# Reading an antibody's interface with a bacterial glyoxalase

The starting design is an antibody Fv, with heavy (HC) and light (LC) variable domains, set against a bacterial glyoxalase. Its HC loops lie mainly across the target's strands, while its LC loops also reach a helix.

Target sequence: MLTDSKVMANIPAADLERARRFYADKLGLEPTDENPGGLFYTTAGGTSFHLYETDQAGKAGHTIAQFHVADVRKEVDDLGTKGISFEHYDMPGVTWDGDVAGMGDAGHAAWFKDSEDNILCIDDMVPA

Starting design: VH: QITLKESGPTLVKPTQTLTLTCTFSGFSADENIFHVSWIRQPPGKALEWLASIHSRPPNQYNPSLKSRLTVTKDTSKNQVVLTMTNMDPVDTATYYCARLRLTEDRYWGQGTLVTVSS VL: DIQMTQSPSSLSTSVGDRVTITCRASQDIYSYLAWYQQKPGKAPKLLIYDATKLKSGVASRFSGSGSGTDFTFTISSLQPEDVATYFCQQSKSYPLTFGQGTKLEIK

Predicted starting complex, target first:
């Protein structure tokens, strides 16, 4: 039964060292540990993911991971200074203010791609 | 606080099987990112990595010793067990278990000296 | 297998001197390198991880530099309590491997 289990996301990377550098230099994330063909990360927020080597990176075409942050605009500004470009999508009910998507009273989100073409999201709509 | 402690026999005869237990506290055997390694050090010599057990298989073994080594994990007891078959006097060493991560989050047991002699 | 070649094997120098120890990896290990201090009868103590990062609580006279295959460990001003064996360890790939160690003494 999985109700007592822990869950961990798997983020694919075509080039694991390129991804490690991107996550460290752009996102401020250093690996916690390793296994053959992969790196484990734990954020200060207490959740974890597994960055692993595969030729399937960047092929999902959808958001594969979401980071819950206190202030989306601040994070967009900080990530922008690191050279990250943000994605825009044409979605009903969304008001764009620069690179930040406004979801009315629900909150804010922004999307970007990592070095492996995976789509990542930051938002403030779920408690961090 | 994180601690690890090795336990098992301190004297083993040649050809016998060595079983060492690493009992740890301050972290759980079922944590998402689990890593315990066994390392030995013959008297006056360099450290030699023996085996690692992670959250996910397969376990990793020193290729020169792989046929003699088995490492297992007991989640309910927060223990890792190393088994090494066909002991020889050259296997006399201090045996350590350690939580080894890529960060500064690294903790070693005090080590246990295992002497192999008739 | 990645071999770690450490030099010198022993070093005898004076309090206050600068100490330099090197490790060379047989393959690119990026920054997956740690430096340990070990005193007789004791477990190794981590000083430096990720090639250059000082572990919290370790004295600032210890430092590490390098990446790729060539790494340097430095004690800027040797103290009496620094008498120990020092060694590097790579975590890039299995088997995990250690340098042979450098025995540091004060003359």
């Amino acid at each position: 039964m999985l109700t007592d289990s822990k869950v961990m996301a798997n983020i694919p990377a075509a080039d694991l060292e390129r991804a490690r550098r991107f996550y460290a230099d752009k996102l401020g994330l250093e690996p916690t540990d390793e296994n053959p063909g992969g790196l484990f990360y734990t954020t200060a927020g207490g959740t974890s993911f597994h960055l692993y080597e595969t030729d399937q990176a960047g092929k999902a075409g959808h958001t594969i991971a979401q980071f819950h942050v206190a202030d989306v605009r601040k994070e967009v500004d900080d990530l922008g200074t690191k050279g990250i470009s943000f994605e825009h999508y044409d979605m009903p009910g969304v008001t764009w203010d620069g690179d930040v998507a406004g979801m009315g009273d629900a909150g804010h989100a922004a999307w970007f791609k990592d070095s492996e073409d995976n789509i990542l999201c930051i938002d403030d709509m779920v408690p961090a | 606080q994180i601690t690890l402690k090795e336990s098992g026999p301190t004297l083993v005869k040649p050809t016998q099987t060595l079983t060492l237990t690493c009992t740890f506290s301050g972290f759980s055997a079922d944590e998402n990112i689990f890593h315990v390694s066994w390392i030995r050090q013959p008297p006056g010599k360099a450290l030699e990595w023996l085996a690692s057990i992670h959250s996910r298989p397969p376990n990793q073994y020193n290729p020169s010793l792989k046929s003699r080594l088995t490492v297992t994990k007991d989640t309910s007891k927060n223990q890792v067990v190393l088994t090494m078959t066909n002991m020889d006097p050259v296997d006399t060493a201090t045996y350590y278990c350690a939580r080894l991560r890529l960060t500064e989050d690294r903790y070693w047991g005090q080590g246990t000296l295992v002497t192999v002699s008739s | 297998d990645i071999q770690m070649t450490q030099s010198p094997s022993s070093l005898s120098t004076s309090v206050g001197d600068r100490v330099t120890i090197t490790c060379r990896a047989s393959q690119d290990i990026y920054s997956y390198l740690a430096w340990y201090q070990q005193k007789p009868g004791k477990a190794p103590k981590l000083l430096i991880y990720d090639a250059t990062k000082l572990k919290s609580g370790v004295a600032s006279r210890f430092s590490g530099s390098g990446s790729g295959t060539d790494f340097t460990f430095t004690i800027s001003s040797l103290q009496p309590e620094d008498v120990a064996t020092y060694f590097c360890q790579q975590s890039k790939s299995y088997p995990l491997t250690f340098g042979q160690g450098t025995k540091l003494e004060i003359k």

Numbering is sequential along each chain, and binder residues carry HC or LC. The HC gathers around target T32, D33 and F40, while the LC meets target E17, R20, E30 and E34. Every structure and binding outcome here comes from computation rather than experiment. Each trial is compared with the best version so far, the working design.

## 1. I to F at HC position 33

HC I33, in CDR-H1, rests against target T32, D33 and F40. Does phenylalanine here damage the interface?

Result: Yes, predicted binding suffers badly, and the mutation is dropped. The variant has no reliable pose, though a plausible reason is that the ring is too bulky to fit against the strands.

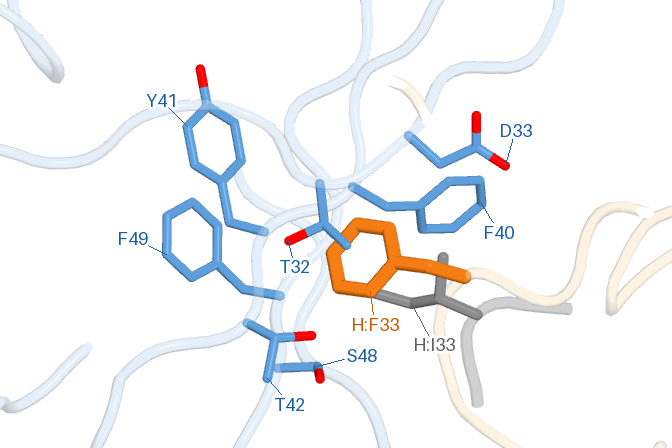
I to F at HC 33, overlaid on the earlier pose near target T32, D33 and F40, with the old side chain gray, the new one orange and target residues blue. Only one of the repeated predictions is pictured each time, with dashes for its possible hydrogen bonds; the text goes by what most predictions agree on, which may be fewer bonds.

## 2. Y to H at LC position 32

LC Y32, in CDR-L1, hydrogen-bonds to target R20 and lies against both R20 and L39. Does histidine improve binding?

Result: No, predicted binding is far worse, so tyrosine stays. The new contacts are uncertain, but the smaller ring may be unable to span the helix and strand.

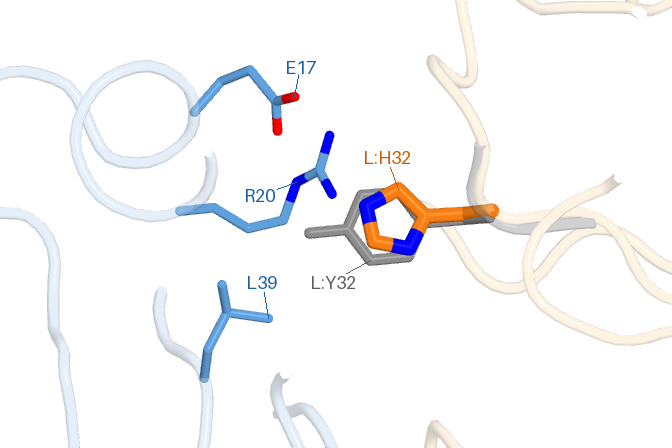
Y to H at LC 32, overlaid on the earlier pose near target E17, R20 and L39.

## 3. L to D at HC position 102, Y to D at LC position 32

HC L102, in CDR-H3, touches target P31, D33 and E34 and shares a backbone hydrogen bond with T32. LC Y32 meets target R20 and L39. Would two aspartates strengthen the grip?

Result: No, the modelled grip weakens sharply, and neither is kept. No dependable pose emerges. Lost packing and repulsion from target D33 and E34 are plausible causes, but the mutations' effects cannot be separated.

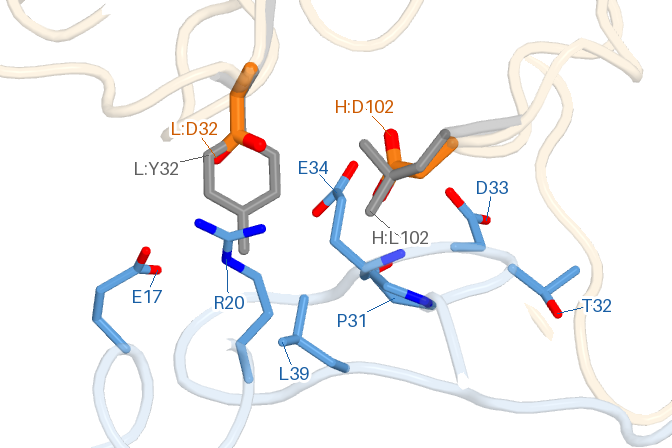
L to D at HC 102 and Y to D at LC 32, overlaid on the earlier pose near target R20, D33 and E34.

## 4. H to N at HC position 35, S to E at LC position 31

HC H35, in CDR-H1, hydrogen-bonds to target D33, while LC S31, in CDR-L1, only grazes target R20. Is this pair of mutations favourable?

Result: No, it is predicted to be strongly unfavourable and is discarded. The pose is uncertain. Asparagine may fall short of target D33, although either mutation could be responsible.

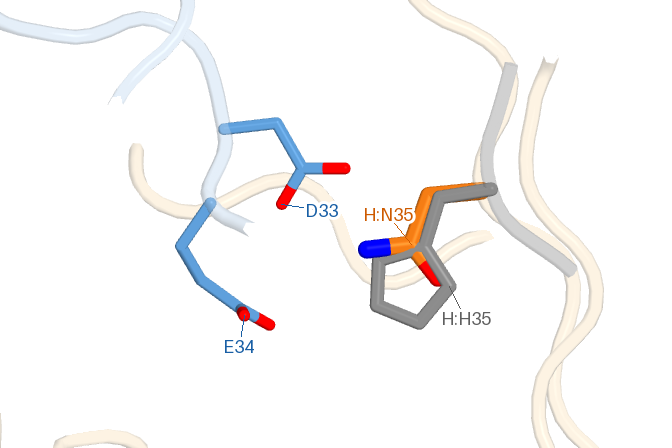
H to N at HC 35, overlaid on the earlier pose near target D33 and E34.

## 5. N to L at HC position 32

HC N32, in CDR-H1, leans on target loop residues K6 and M8. How does a leucine variant stack up against the working design?

Result: Ahead on predicted binding, so it becomes the working design. HC L32 contacts target M8, and HC H54 gains packing against target N35. A nonpolar side chain probably suits the methionine better than an amide does.

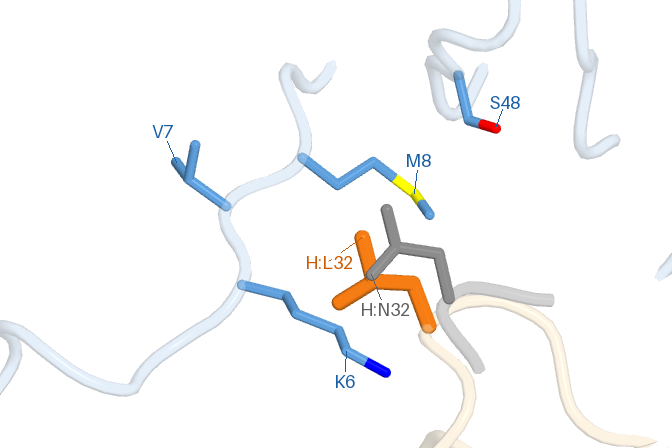
N to L at HC 32, beside target K6 and M8.

## 6. R to F at HC position 56

HC R56, in CDR-H2, hydrogen-bonds to target N10 and H50 and presses against F40 and H50. Does phenylalanine harm the interface?

Result: No, predicted binding benefits, and the mutation is carried forward. HC F56 settles against target M8 and F40. Covering this hydrophobic patch seems to outweigh losing arginine's hydrogen bonds and another between LC S31 and target R20.

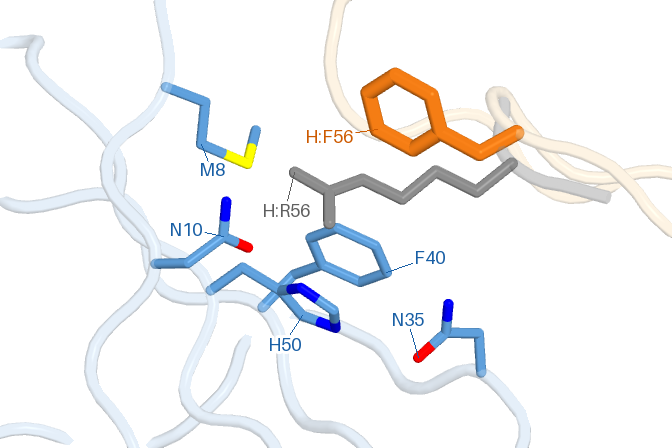
R to F at HC 56, among target M8, N10, F40 and H50.

## 7. I to V at HC position 33, S to R at LC position 31

HC I33 now touches target D33 and F40, and LC S31 brushes target R20. Do these mutations improve binding?

Result: No, computed binding is much worse, and both are dropped. There is no trustworthy pose to inspect. Valine might lose packing, or the new arginine might repel target R20.

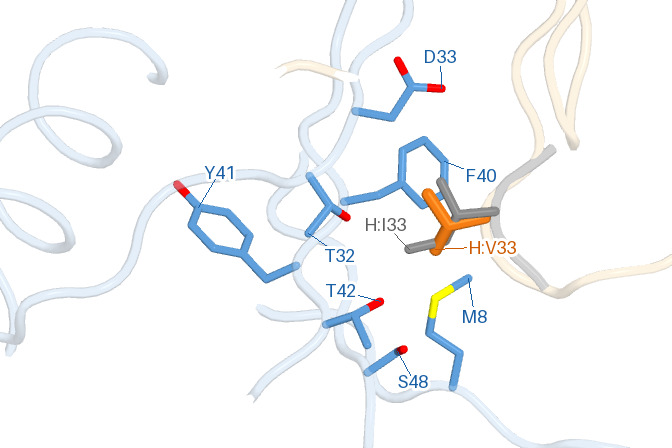
I to V at HC 33, near target M8, D33 and F40.

## 8. I to V at HC position 33, L to I at LC position 96

HC I33 still meets target D33 and F40, while LC L96, in CDR-L3, has no consistent target contact. Would this pairing tighten the grip?

Result: No, predicted binding stays roughly where it was, and the working design stands. HC V33 keeps target F40 but loses D33, and LC I96 makes no lasting contact. Since valine is tolerated here, arginine at LC 31 is the likelier cause of trial 7's loss.

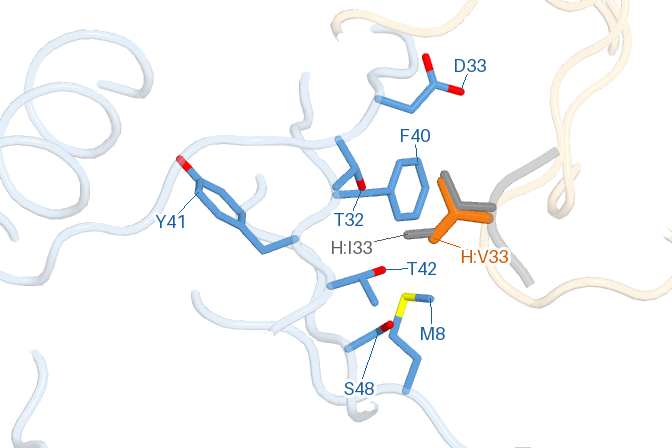
I to V at HC 33, with target T32, D33 and F40 nearby.

## 9. T to Q at HC position 103

HC T103, in CDR-H3, sits against target T32. Is glutamine a favourable change?

Result: Yes, the prediction is favourable, and it joins the working design. HC Q103 hydrogen-bonds to the backbone of target P31, probably because the longer side chain brings its amide within reach.

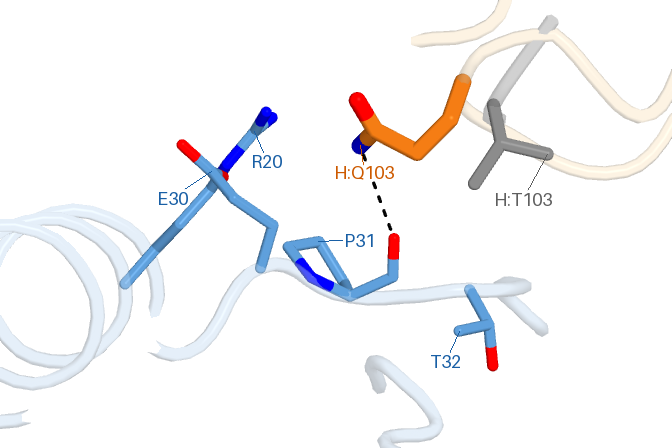
T to Q at HC 103, beside target E30, P31 and T32.

## 10. D to N at LC position 50

LC D50, in CDR-L2, forms a salt bridge with target R20 but sits near the similarly charged target E30. How does neutral asparagine compare with the working design?

Result: It falls behind in predicted binding, so aspartate stays. The bridge becomes a hydrogen bond, and LC Y32 loses packing against target E17. These losses appear to outweigh the relieved repulsion and new contacts from HC R101 to target T32 and HC Q103 to target E30.

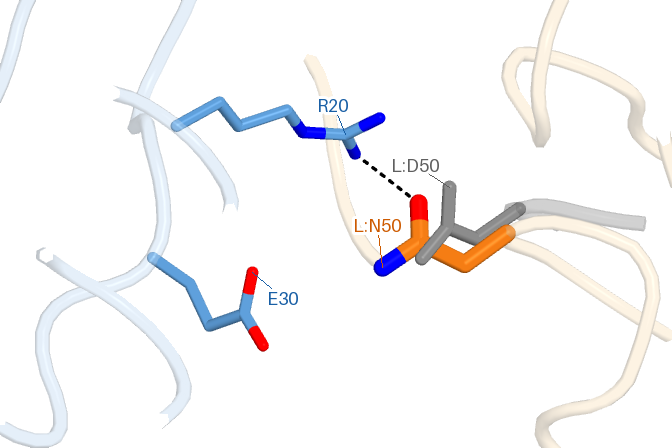
D to N at LC 50, near target R20 and E30.

## 11. Y to K at LC position 32

LC Y32 now lies against target E17 and R20, hydrogen-bonding to both. Does lysine damage the interface?

Result: Yes, modelled binding suffers greatly, and lysine is rejected. LC K32 forms a salt bridge with target E34, but the pose shifts. LC Y30 leaves target E17, and LC D50 loses its bridge to target R20. One new ion pair apparently cannot replace that hold on the helix.

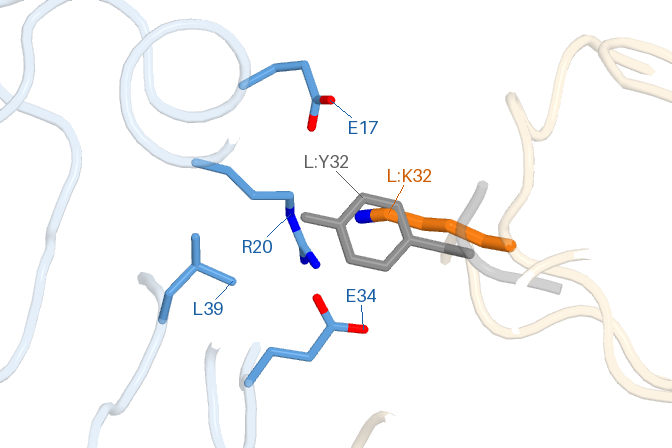
Y to K at LC 32, among target E17, R20, E34 and L39.

## 12. P to T at HC position 57, Y to S at LC position 30

HC P57, in CDR-H2, has no persistent target contact, while LC Y30, in CDR-L1, rests on target E17. Does changing both improve binding?

Result: Yes, predicted binding improves, and both are kept. HC T57 meets target N35, while LC S30 only skims target E17. LC K92 gains a salt bridge to that glutamate, and HC I33 reaches target M8. The smaller serine may make room for the lysine, but neither mutation can be credited alone.

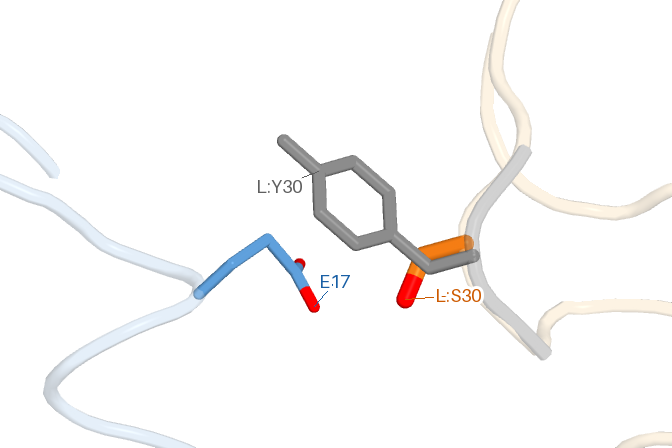
Y to S at LC 30, beside target E17.

## 13. R to H at HC position 101

HC R101, in CDR-H3, lies against target D33 and forms a salt bridge with it. Would histidine strengthen the grip?

Result: No, the predicted grip weakens, so arginine remains. HC H101 still touches target D33 but loses the bridge, presumably because histidine is shorter and mostly uncharged.

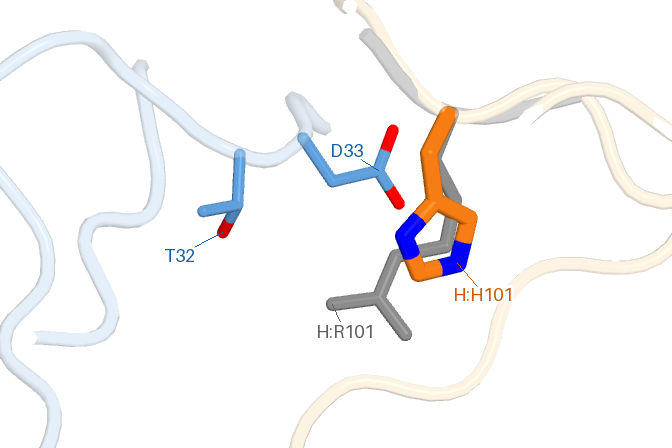
R to H at HC 101, near target T32 and D33.

## 14. Y to R at LC position 32

LC Y32 contacts target E17, R20 and L39, hydrogen-bonding to the first two. Is arginine favourable here?

Result: No, it is computed to be highly unfavourable and is dropped. LC R32 bridges to target E34 but puts positive charge beside target R20, and LC Y94 loses its hold on target E34. Every replacement tried here fares badly, suggesting that tyrosine's combination of ring and hydroxyl matters.

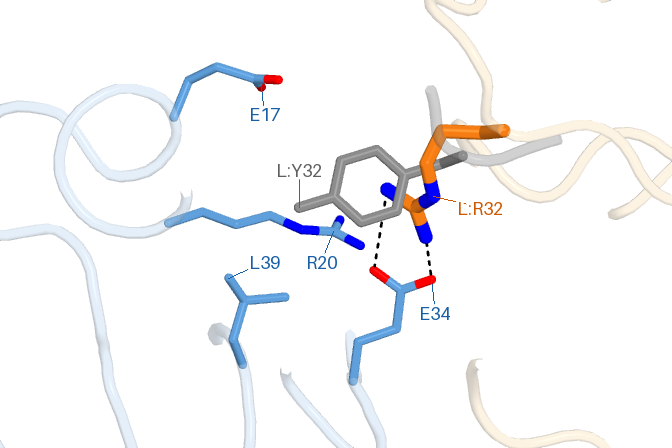
Y to R at LC 32, among target E17, R20, E34 and L39.

## What this target wants from a binder

The best design comes from trial 12 and is predicted to bind far better than the start, with a confidently modelled interface. It carries N to L at HC 32, R to F at HC 56, P to T at HC 57, T to Q at HC 103 and Y to S at LC 30.

Final design: VH: QITLKESGPTLVKPTQTLTLTCTFSGFSADELIFHVSWIRQPPGKALEWLASIHSFTPNQYNPSLKSRLTVTKDTSKNQVVLTMTNMDPVDTATYYCARLRLQEDRYWGQGTLVTVSS VL: DIQMTQSPSSLSTSVGDRVTITCRASQDISSYLAWYQQKPGKAPKLLIYDATKLKSGVASRFSGSGSGTDFTFTISSLQPEDVATYFCQQSKSYPLTFGQGTKLEIK

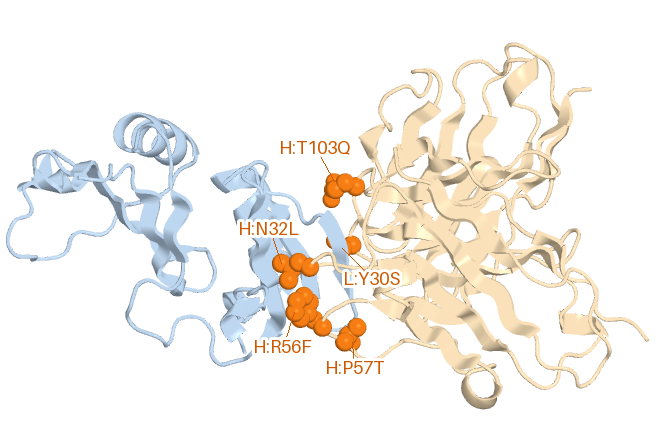
The final complex, with the target pale blue, the binder pale orange and side chains that differ from the start as orange spheres.

The predictions favour hydrophobic cover over target M8 and F40: leucine at HC 32, phenylalanine at HC 56 and a compact, branched side chain at HC 33. Along target P31 to N35, they favour a salt-bridging arginine at HC 101 and a glutamine that reaches the backbone from HC 103. HC H35, T57 and L102 also contact this stretch, though each is tested only in a pair.

At the helix bearing target E17 and R20, the predictions favour tyrosine at LC 32 and a negative charge at LC 50, with LC K92 supplying another salt bridge. They argue against a bulky ring at HC 33, against trading LC Y32 for a charge and, less certainly, against charge at LC 31 or an acid at HC 102.